The target is a STAS/SEC14 domain-containing protein from Hymenobacteraceae.

Target sequence: MSPSFLDAIALTHRPDLDVLILRWPQPVYSFTTREVYKQVLELAKATNARYWLFDIRSRGRLSKQDVAWLQDSFFPALHGELSHLTHVAYLLSPGHANDPETKASAEQMRTLPWYGKGADFEGFTSETEALHWLKKCQMIEVER

Starting minibinder sequence: PPLSPITAIDIPLDPGIAAWLEENADIGDRQDLLDALDAKSDEFSLESLERAARAIDVYFARRQ

This is the structural model for those sequences.
Amino acid sequence: MSPSFLDAIALTHRPDLDVLILRWPQPVYSFTTREVYKQVLELAKATNARYWLFDIRSRGRLSKQDVAWLQDSFFPALHGELSHLTHVAYLLSPGHANDPETKASAEQMRTLPWYGKGADFEGFTSETEALHWLKKCQMIEVER
Amino acid sequence: PPLSPITAIDIPLDPGIAAWLEENADIGDRQDLLDALDAKSDEFSLESLERAARAIDVYFARRQ
């Protein structure tokens, strides 16, 4: 039998950068999506990683149900599961980054009560720029 | 036709999932069936769920 779709997803913590890196190279089913996010949280708790790079350039769009689960369950729980604000840099394909629906969805999430308290995020099309943004977040947060 | 032909796709299915697919043969929309499978995700291993979802996708792709 073929291995789980999880085997294609690369998840690691770079302690030299203090960044949790997720590489998501293909679309998966919703039950696999939730497992990926649960494994991200487990690694973040084990490593105290608060600076995440999510490389989703080849993941495709999440379903509306997956987005709702992230908004209503995953991100609201981060504040209670992790002791500090988490910063997420999303690495997107140029087409995805420029899609008005993606921009509208991102703006909607920024209005939610947990935003800025459990997590905040920013989109990029350059890995170098994403990592620079995470480094800037690290440098600002000298007392965490 | 009923969705019991999904269990005839040459992908091994957990017997519990196969029985469930026969009980839910009236769900004729691919995404609705995948959503219903997702609602059972806690009852089965991830590998079993992924095989079932692949069988559903193969079945509906052949009917285009």

Every structure and outcome here is a computed prediction, and none has been tested by experiment.

The binder's D35 hydrogen-bonds to target Q65, its L49 rests against target F31, and its D57 packs and hydrogen-bonds with target Y29. In terms of predicted binding, is the D35G, L49Q, D57N variant an improvement or a regression over the starting design?

A large regression, so the start remains the incumbent, the best design so far. The variant cannot be placed reliably on the target. A polar glutamine may suit the F31 ring poorly and glycine may loosen helix 2, but the replacements cannot be judged separately.

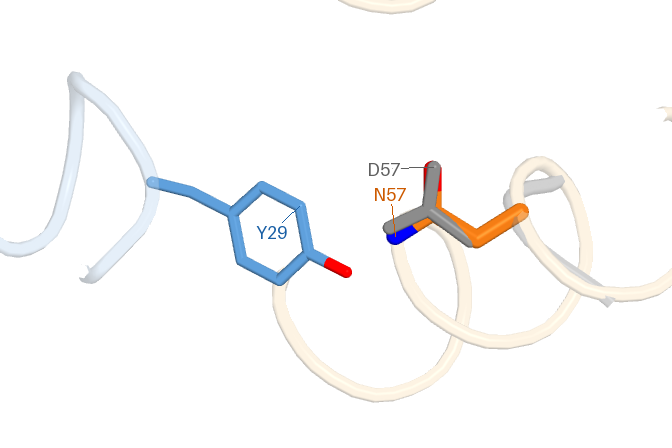
D57N beside target Y29, overlaid on the earlier pose, with the old side chain gray, the new one orange and target residues blue. These views use one predicted model apiece and draw its polar contacts as dashes; a bond that most other predictions lack is treated as absent in the text.

Binder E50 hydrogen-bonds to target S4, T32 and the backbone of F5, while lying against S4, F5 and F31. Hypothetically, would E50G make this binder worse at binding or better?

Much worse, by prediction, and no dependable binding position remains. Glycine removes the whole side chain, which suggests that the glutamate's network anchors helix 3 to the target.

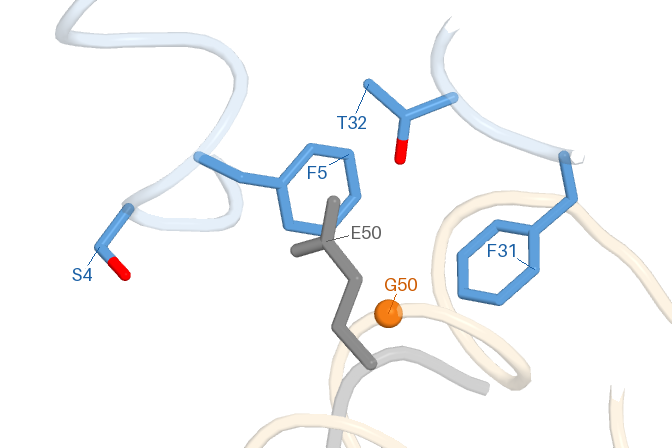
E50G with target S4, F5, F31 and T32.

Binder D38, on helix 2, forms a salt bridge with target R34. Please excuse the basic question, but what does D38W do to predicted affinity?

It reduces it sharply, leaving the arrangement of the complex uncertain. Tryptophan has no negative charge to pair with the arginine, and its bulk may be hard to accommodate.

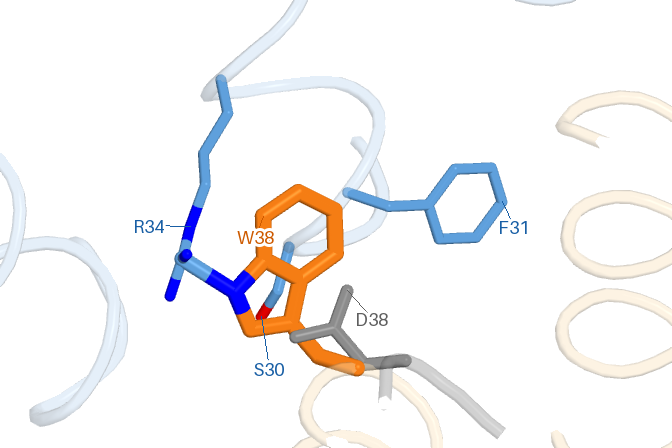
D38W with target S30, F31 and R34.

Binder D35 bonds to target Q65, while the binder's L46 nestles against target L6, F31 and T32 and its L49 also meets F31. Is the D35S, L46M, L49K variant a predicted improvement or a regression over the incumbent?

A large regression, with no clear docking position. Putting a charged lysine against a phenylalanine that had leucine for a neighbor is a plausible cause, though this step does not isolate it.

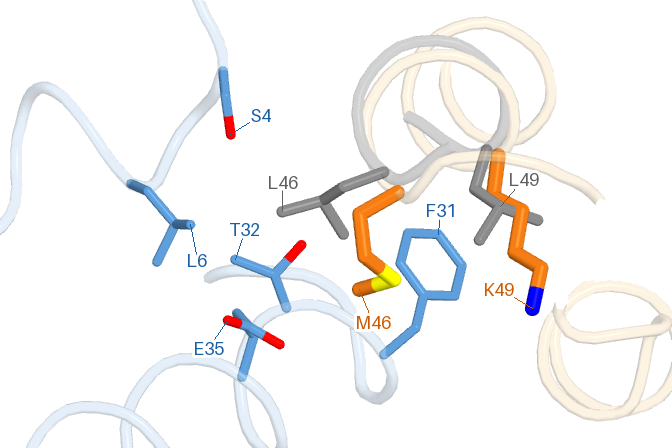
L46M and L49K overlaid on the earlier pose, with target S4, L6, F31, T32 and E35.

Would E50F, an aromatic ring in place of the glutamate that contacts target S4, F5, F31 and T32, make modelled binding worse or better?

Far worse. The binder finds no convincing place on the target. Even with target phenylalanines nearby, this site seems to need hydrogen-bond acceptors, which the ring lacks.

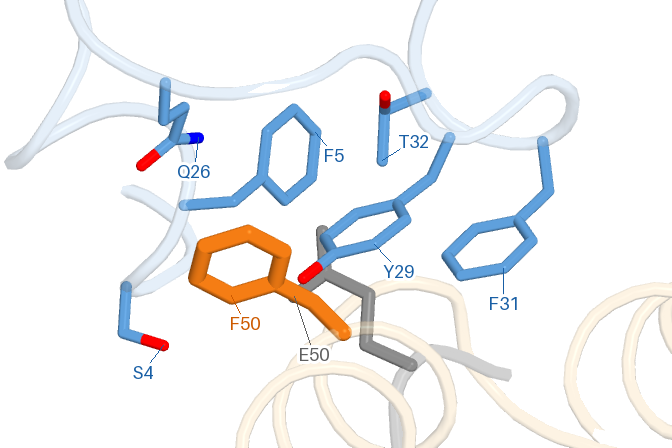
E50F with target S4, F5, Q26, Y29, F31 and T32.

Binder D14, in a loop, and S48, in helix 3, have no lasting contact with the target, and binder R54 only grazes target F5 and Y29. What do D14K, S48T and R54Q do to expected affinity?

They raise it, and all three are carried forward in a new incumbent. Binder Q54 settles against target F5, and binder L46 adds contact with target E35. The shorter, neutral glutamine may fit beside the ring more easily, but the other replacements could contribute.

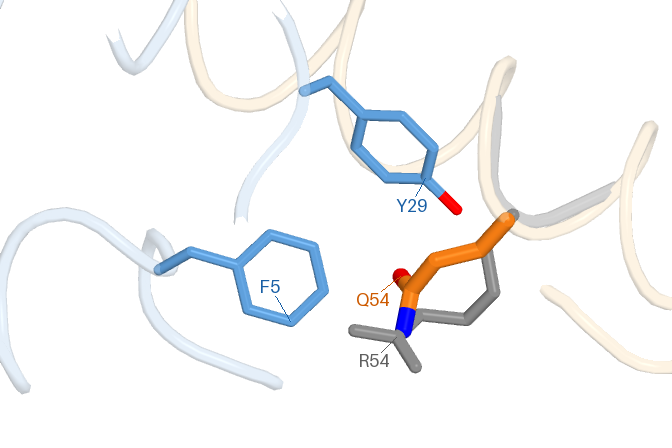
R54Q with target F5 and Y29.

Binder L46 now touches target L6, F31, T32 and E35, binder E47 touches target M1, and binder R51 lies against target S2 and bonds to its backbone. Is L46T, E47A, R51K an improvement or a regression in computed binding?

A regression. T46 keeps only target T32, A47 makes no stable contact, and K51 stays against target S2 without the hydrogen bond. The shorter side chains probably cover too little of the target.

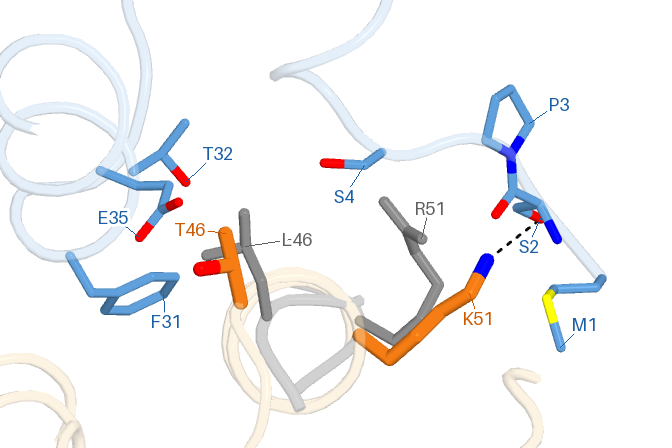
L46T and R51K with target M1, S2, P3, S4, F31, T32 and E35.

The binder's S41 brushes target F31 and R34, its E47 meets target M1, and its E50 bonds to target S4, F5 and T32. Hypothetically, would S41D, E47R and E50Q make binding worse or better?

Much worse in the prediction, which yields no trustworthy complex. Glutamine keeps glutamate's length but loses the charge and trades an acceptor for a donor. That could upset the network, although the other replacements also change charge.

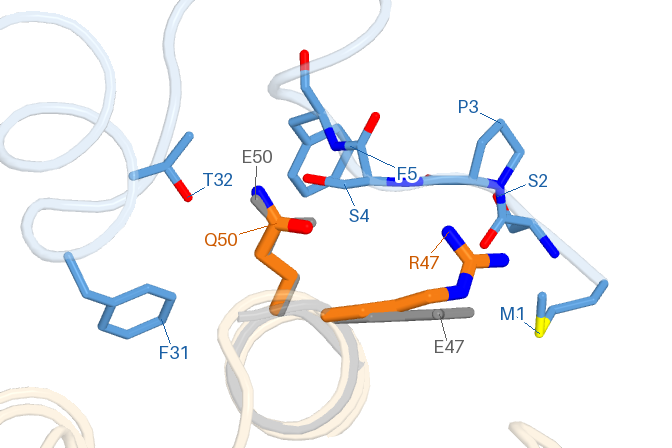
E50Q and E47R overlaid on the earlier pose, with target M1, S2, P3, S4, F5, F31 and T32.

Binder D35 only just reaches target Q65, while binder L46 and L49 both press on target F31, with L46 also against target L6, T32 and E35. What do D35F, L46R and L49M do to predicted affinity?

They reduce it greatly, and no settled binding mode emerges. Arginine may be too long and polar for the leucine's niche, but its share of the loss is unknown.

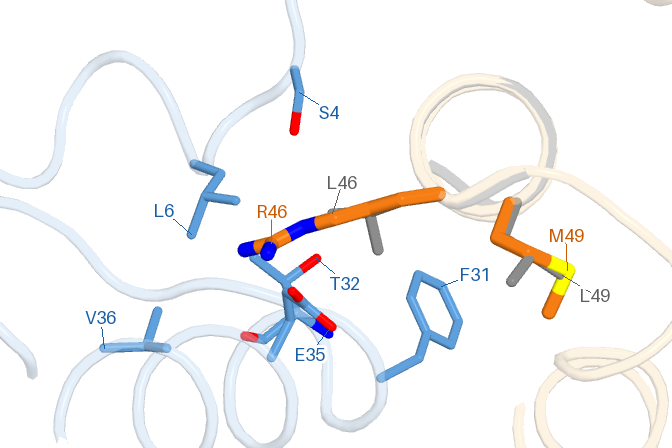
L46R and L49M overlaid on the earlier pose, with target S4, L6, F31, T32, E35 and V36.

Binder A53, in helix 3, sits against target Y29 and hydrogen-bonds to it through the binder's backbone. In terms of predicted binding, is A53G an improvement or a regression?

An improvement, and this variant becomes the incumbent. G53 gives up the packing but keeps the bond, and the backbone of binder Q54 now bonds to target Y29 too. Removing the methyl group probably lets the tyrosine approach the helix more closely, outweighing glycine's usual cost to helix stability.

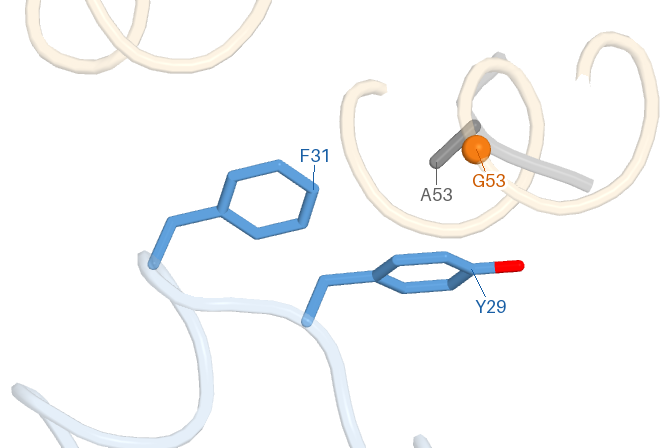
A53G with target Y29 and F31.

In this incumbent, binder D38 pairs with target R34 and hydrogen-bonds to target Q65. Would D38N be expected to make binding worse or better?

Worse. N38 loses both interactions, instead touching target S30 and bonding to the backbone of target F31. Since asparagine is about the size of aspartate, the missing charge is the likely cause.

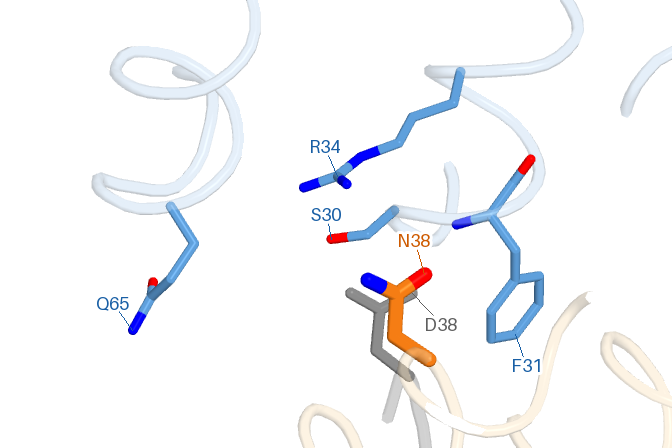
D38N with target S30, F31, R34 and Q65.

Binder P1 and S45, in loops, and L33, in helix 2, make no consistent contact with the target. What do P1N, L33F and S45P do to computed affinity?

They raise it, and all three join the incumbent. The new residues also stay off the target, though binder E47 now leans on target S4. The contacts do not really explain the gain; proline might steady the loop before helix 3, or phenylalanine might improve the binder's own packing.

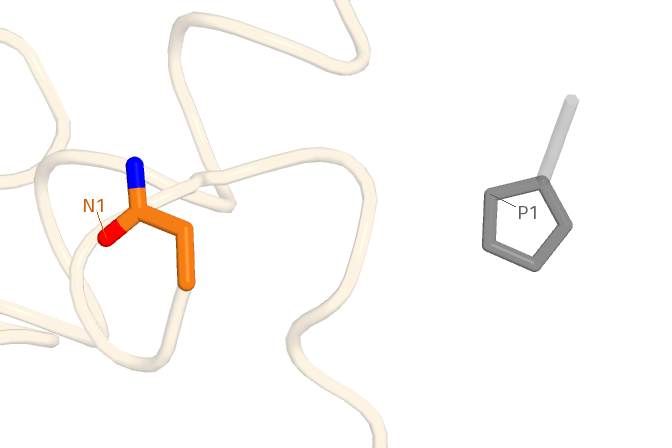
P1N, with the old binder laid onto the new pose and no target residue near enough to draw.

The binder's D38 touches target F31 and pairs with R34, its L46 contacts target L6, F31, T32 and E35, and its G53 backbone bonds to target Y29. Is D38A, L46F, G53M a predicted improvement or a regression?

A large regression, without a reliable bound structure. This step removes the salt-bridging charge and adds bulk at sites that may have little room, and any of these changes could be responsible.

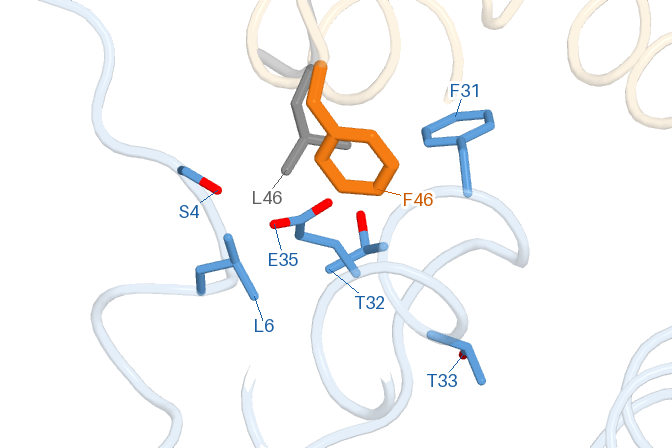
L46F overlaid on the earlier pose, with target S4, L6, F31, T32, T33 and E35.

Binder D35 skims target Q65, binder S41 rests on target F31, and binder R51 touches target S2 and bonds to the backbone of P3. Hypothetically, would D35I, S41Y and R51K make binding worse or better?

Worse, as modelled. Y41 spreads over target F31, R34 and E35 and hydrogen-bonds to E35, while binder D38 gains a bond to the target's F31 backbone. I35 remains marginal, and K51 loses the backbone bond and hardly reaches target S2. The looser hold on the target's N-terminus may outweigh the gains, so added contacts alone are a poor guide.

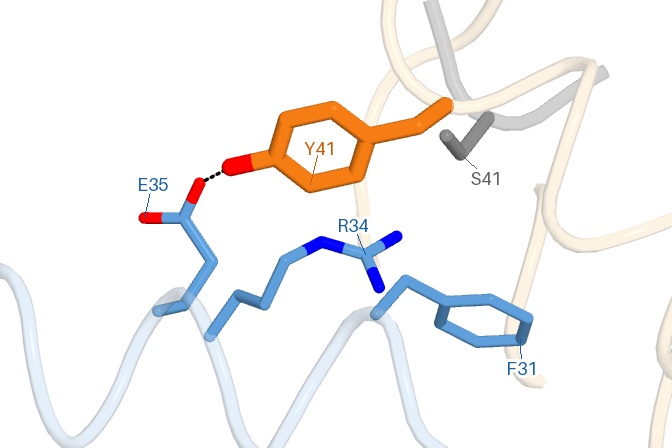
S41Y with target F31, R34 and E35.

Binder L46 fills the patch around target F31, binder R51 holds target S2 and P3, and binder G53 bonds to target Y29. What do L46S, R51I and G53I do to predicted affinity?

They reduce it severely, and the binder's position becomes uncertain. Serine offers little nonpolar surface, isoleucine cannot hydrogen-bond as arginine does, and a branched side chain at 53 may crowd target Y29. Which matters most is unresolved.

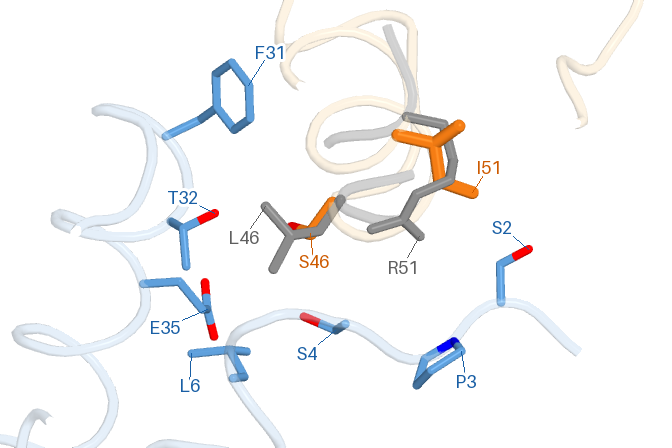
L46S and R51I overlaid on the earlier pose, with target S2, P3, S4, L6, F31, T32 and E35.

Binder D38 lies against target F31 and bridges to target R34. In terms of modelled binding, is D38V an improvement or a regression over the incumbent?

A large regression. V38 makes only glancing contact with target S30, F31, R34 and Q65, and binder E47 and R51 lose their packing against target S4 and S2, respectively. As with tryptophan and asparagine, the charge is gone, suggesting that the salt bridge helps seat the whole binder.

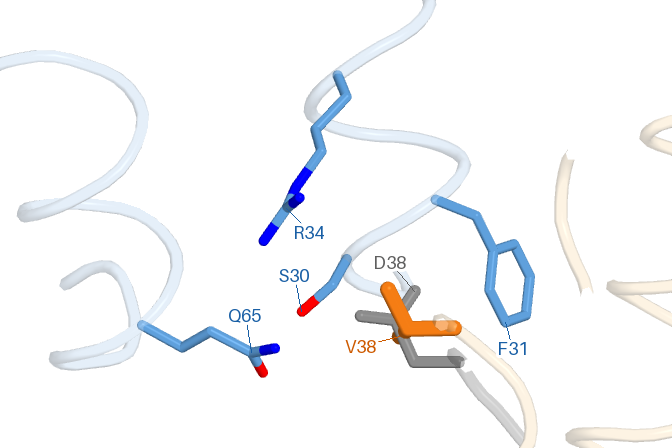
D38V with target S30, F31, R34 and Q65.

Binder E22, in helix 1, has no regular target partner, binder E47 touches target S4, and binder Q54 meets target F5 while its backbone bonds to Y29. Would E22D, E47A and Q54R make predicted binding worse or better?

Worse. R54 keeps the glutamine's contacts and D22 stays uninvolved, but A47 lets go of target S4 and binder R51 no longer packs against target S2. Weaker contact with the target's N-terminus is again a plausible reason, though no replacement is isolated.

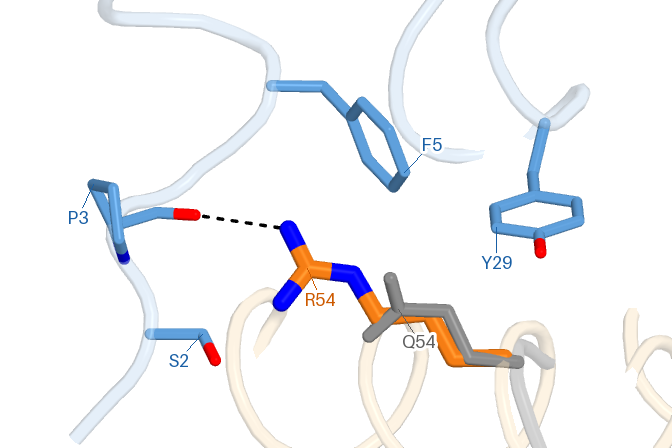
Q54R with target S2, P3, F5 and Y29.

The binder's E47 touches target S4, its L49 touches target F31, and its E50 bonds to target S4, F5 and T32. What do E47R, L49M and E50P do to expected affinity?

They reduce it steeply, leaving no well-defined complex. Proline cannot make the glutamate's bonds and may distort helix 3, which makes it the likeliest cause among the three.

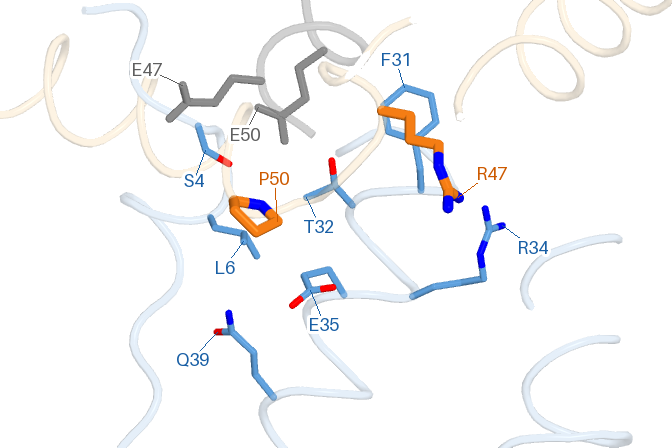
E50P and E47R overlaid on the earlier pose, with target S4, L6, F31, T32, R34, E35 and Q39.

Is E50D, which keeps the charge but shortens the side chain contacting target S4, F5, F31 and T32, an improvement or a regression in predicted binding?

A large regression. D50 retains only packing against target F5, and binder E47 and R51 lose theirs against target S4 and S2. Charge alone appears insufficient: the carboxylate probably needs glutamate's extra carbon to reach its hydrogen-bond partners.

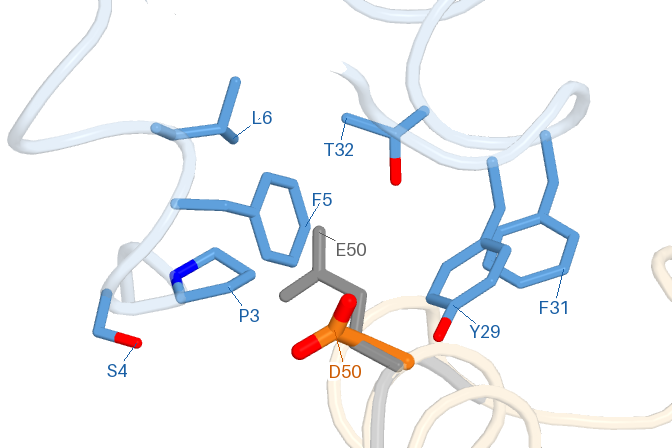
E50D with target P3, S4, F5, L6, Y29, F31 and T32.

Which design is best overall? The one carrying P1N, D14K, L33F, S45P, S48T, A53G and R54Q. It is predicted to bind far better than the start, with a confidently modelled interface.

Final sequence: NPLSPITAIDIPLKPGIAAWLEENADIGDRQDFLDALDAKSDEFPLETLERAGQAIDVYFARRQ

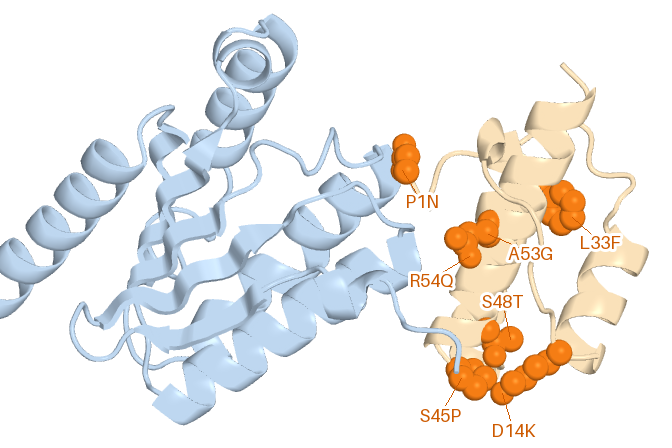
The whole final complex, with the target pale blue, the binder pale orange and side chains that differ from the start as orange spheres.

What does this target want from a binder?

The predictions favor precisely placed acids: glutamate at binder position 50 to bond with target S4, T32 and the F5 backbone, and aspartate at 38 to pair with target R34. Around target F31 they favor leucines at binder positions 46 and 49, although these were only changed alongside other positions. Binder L37 and S41 complete that patch.

Target Y29 is best served by glycine at binder position 53, which appears to open the helix backbone to hydrogen bonding, with binder L34 and D57 alongside. Binder E47, R51 and Q54 hold the target's N-terminal stretch from S2 to F5, though their individual worth is less certain.

The predictions argue against shortening or neutralizing binder E50 and against removing the charge of binder D38. On the weaker evidence of combined replacements, they also disfavor polar or charged residues at 46 and 49, bulk at 53, and trimming the side chains at 47 and 51.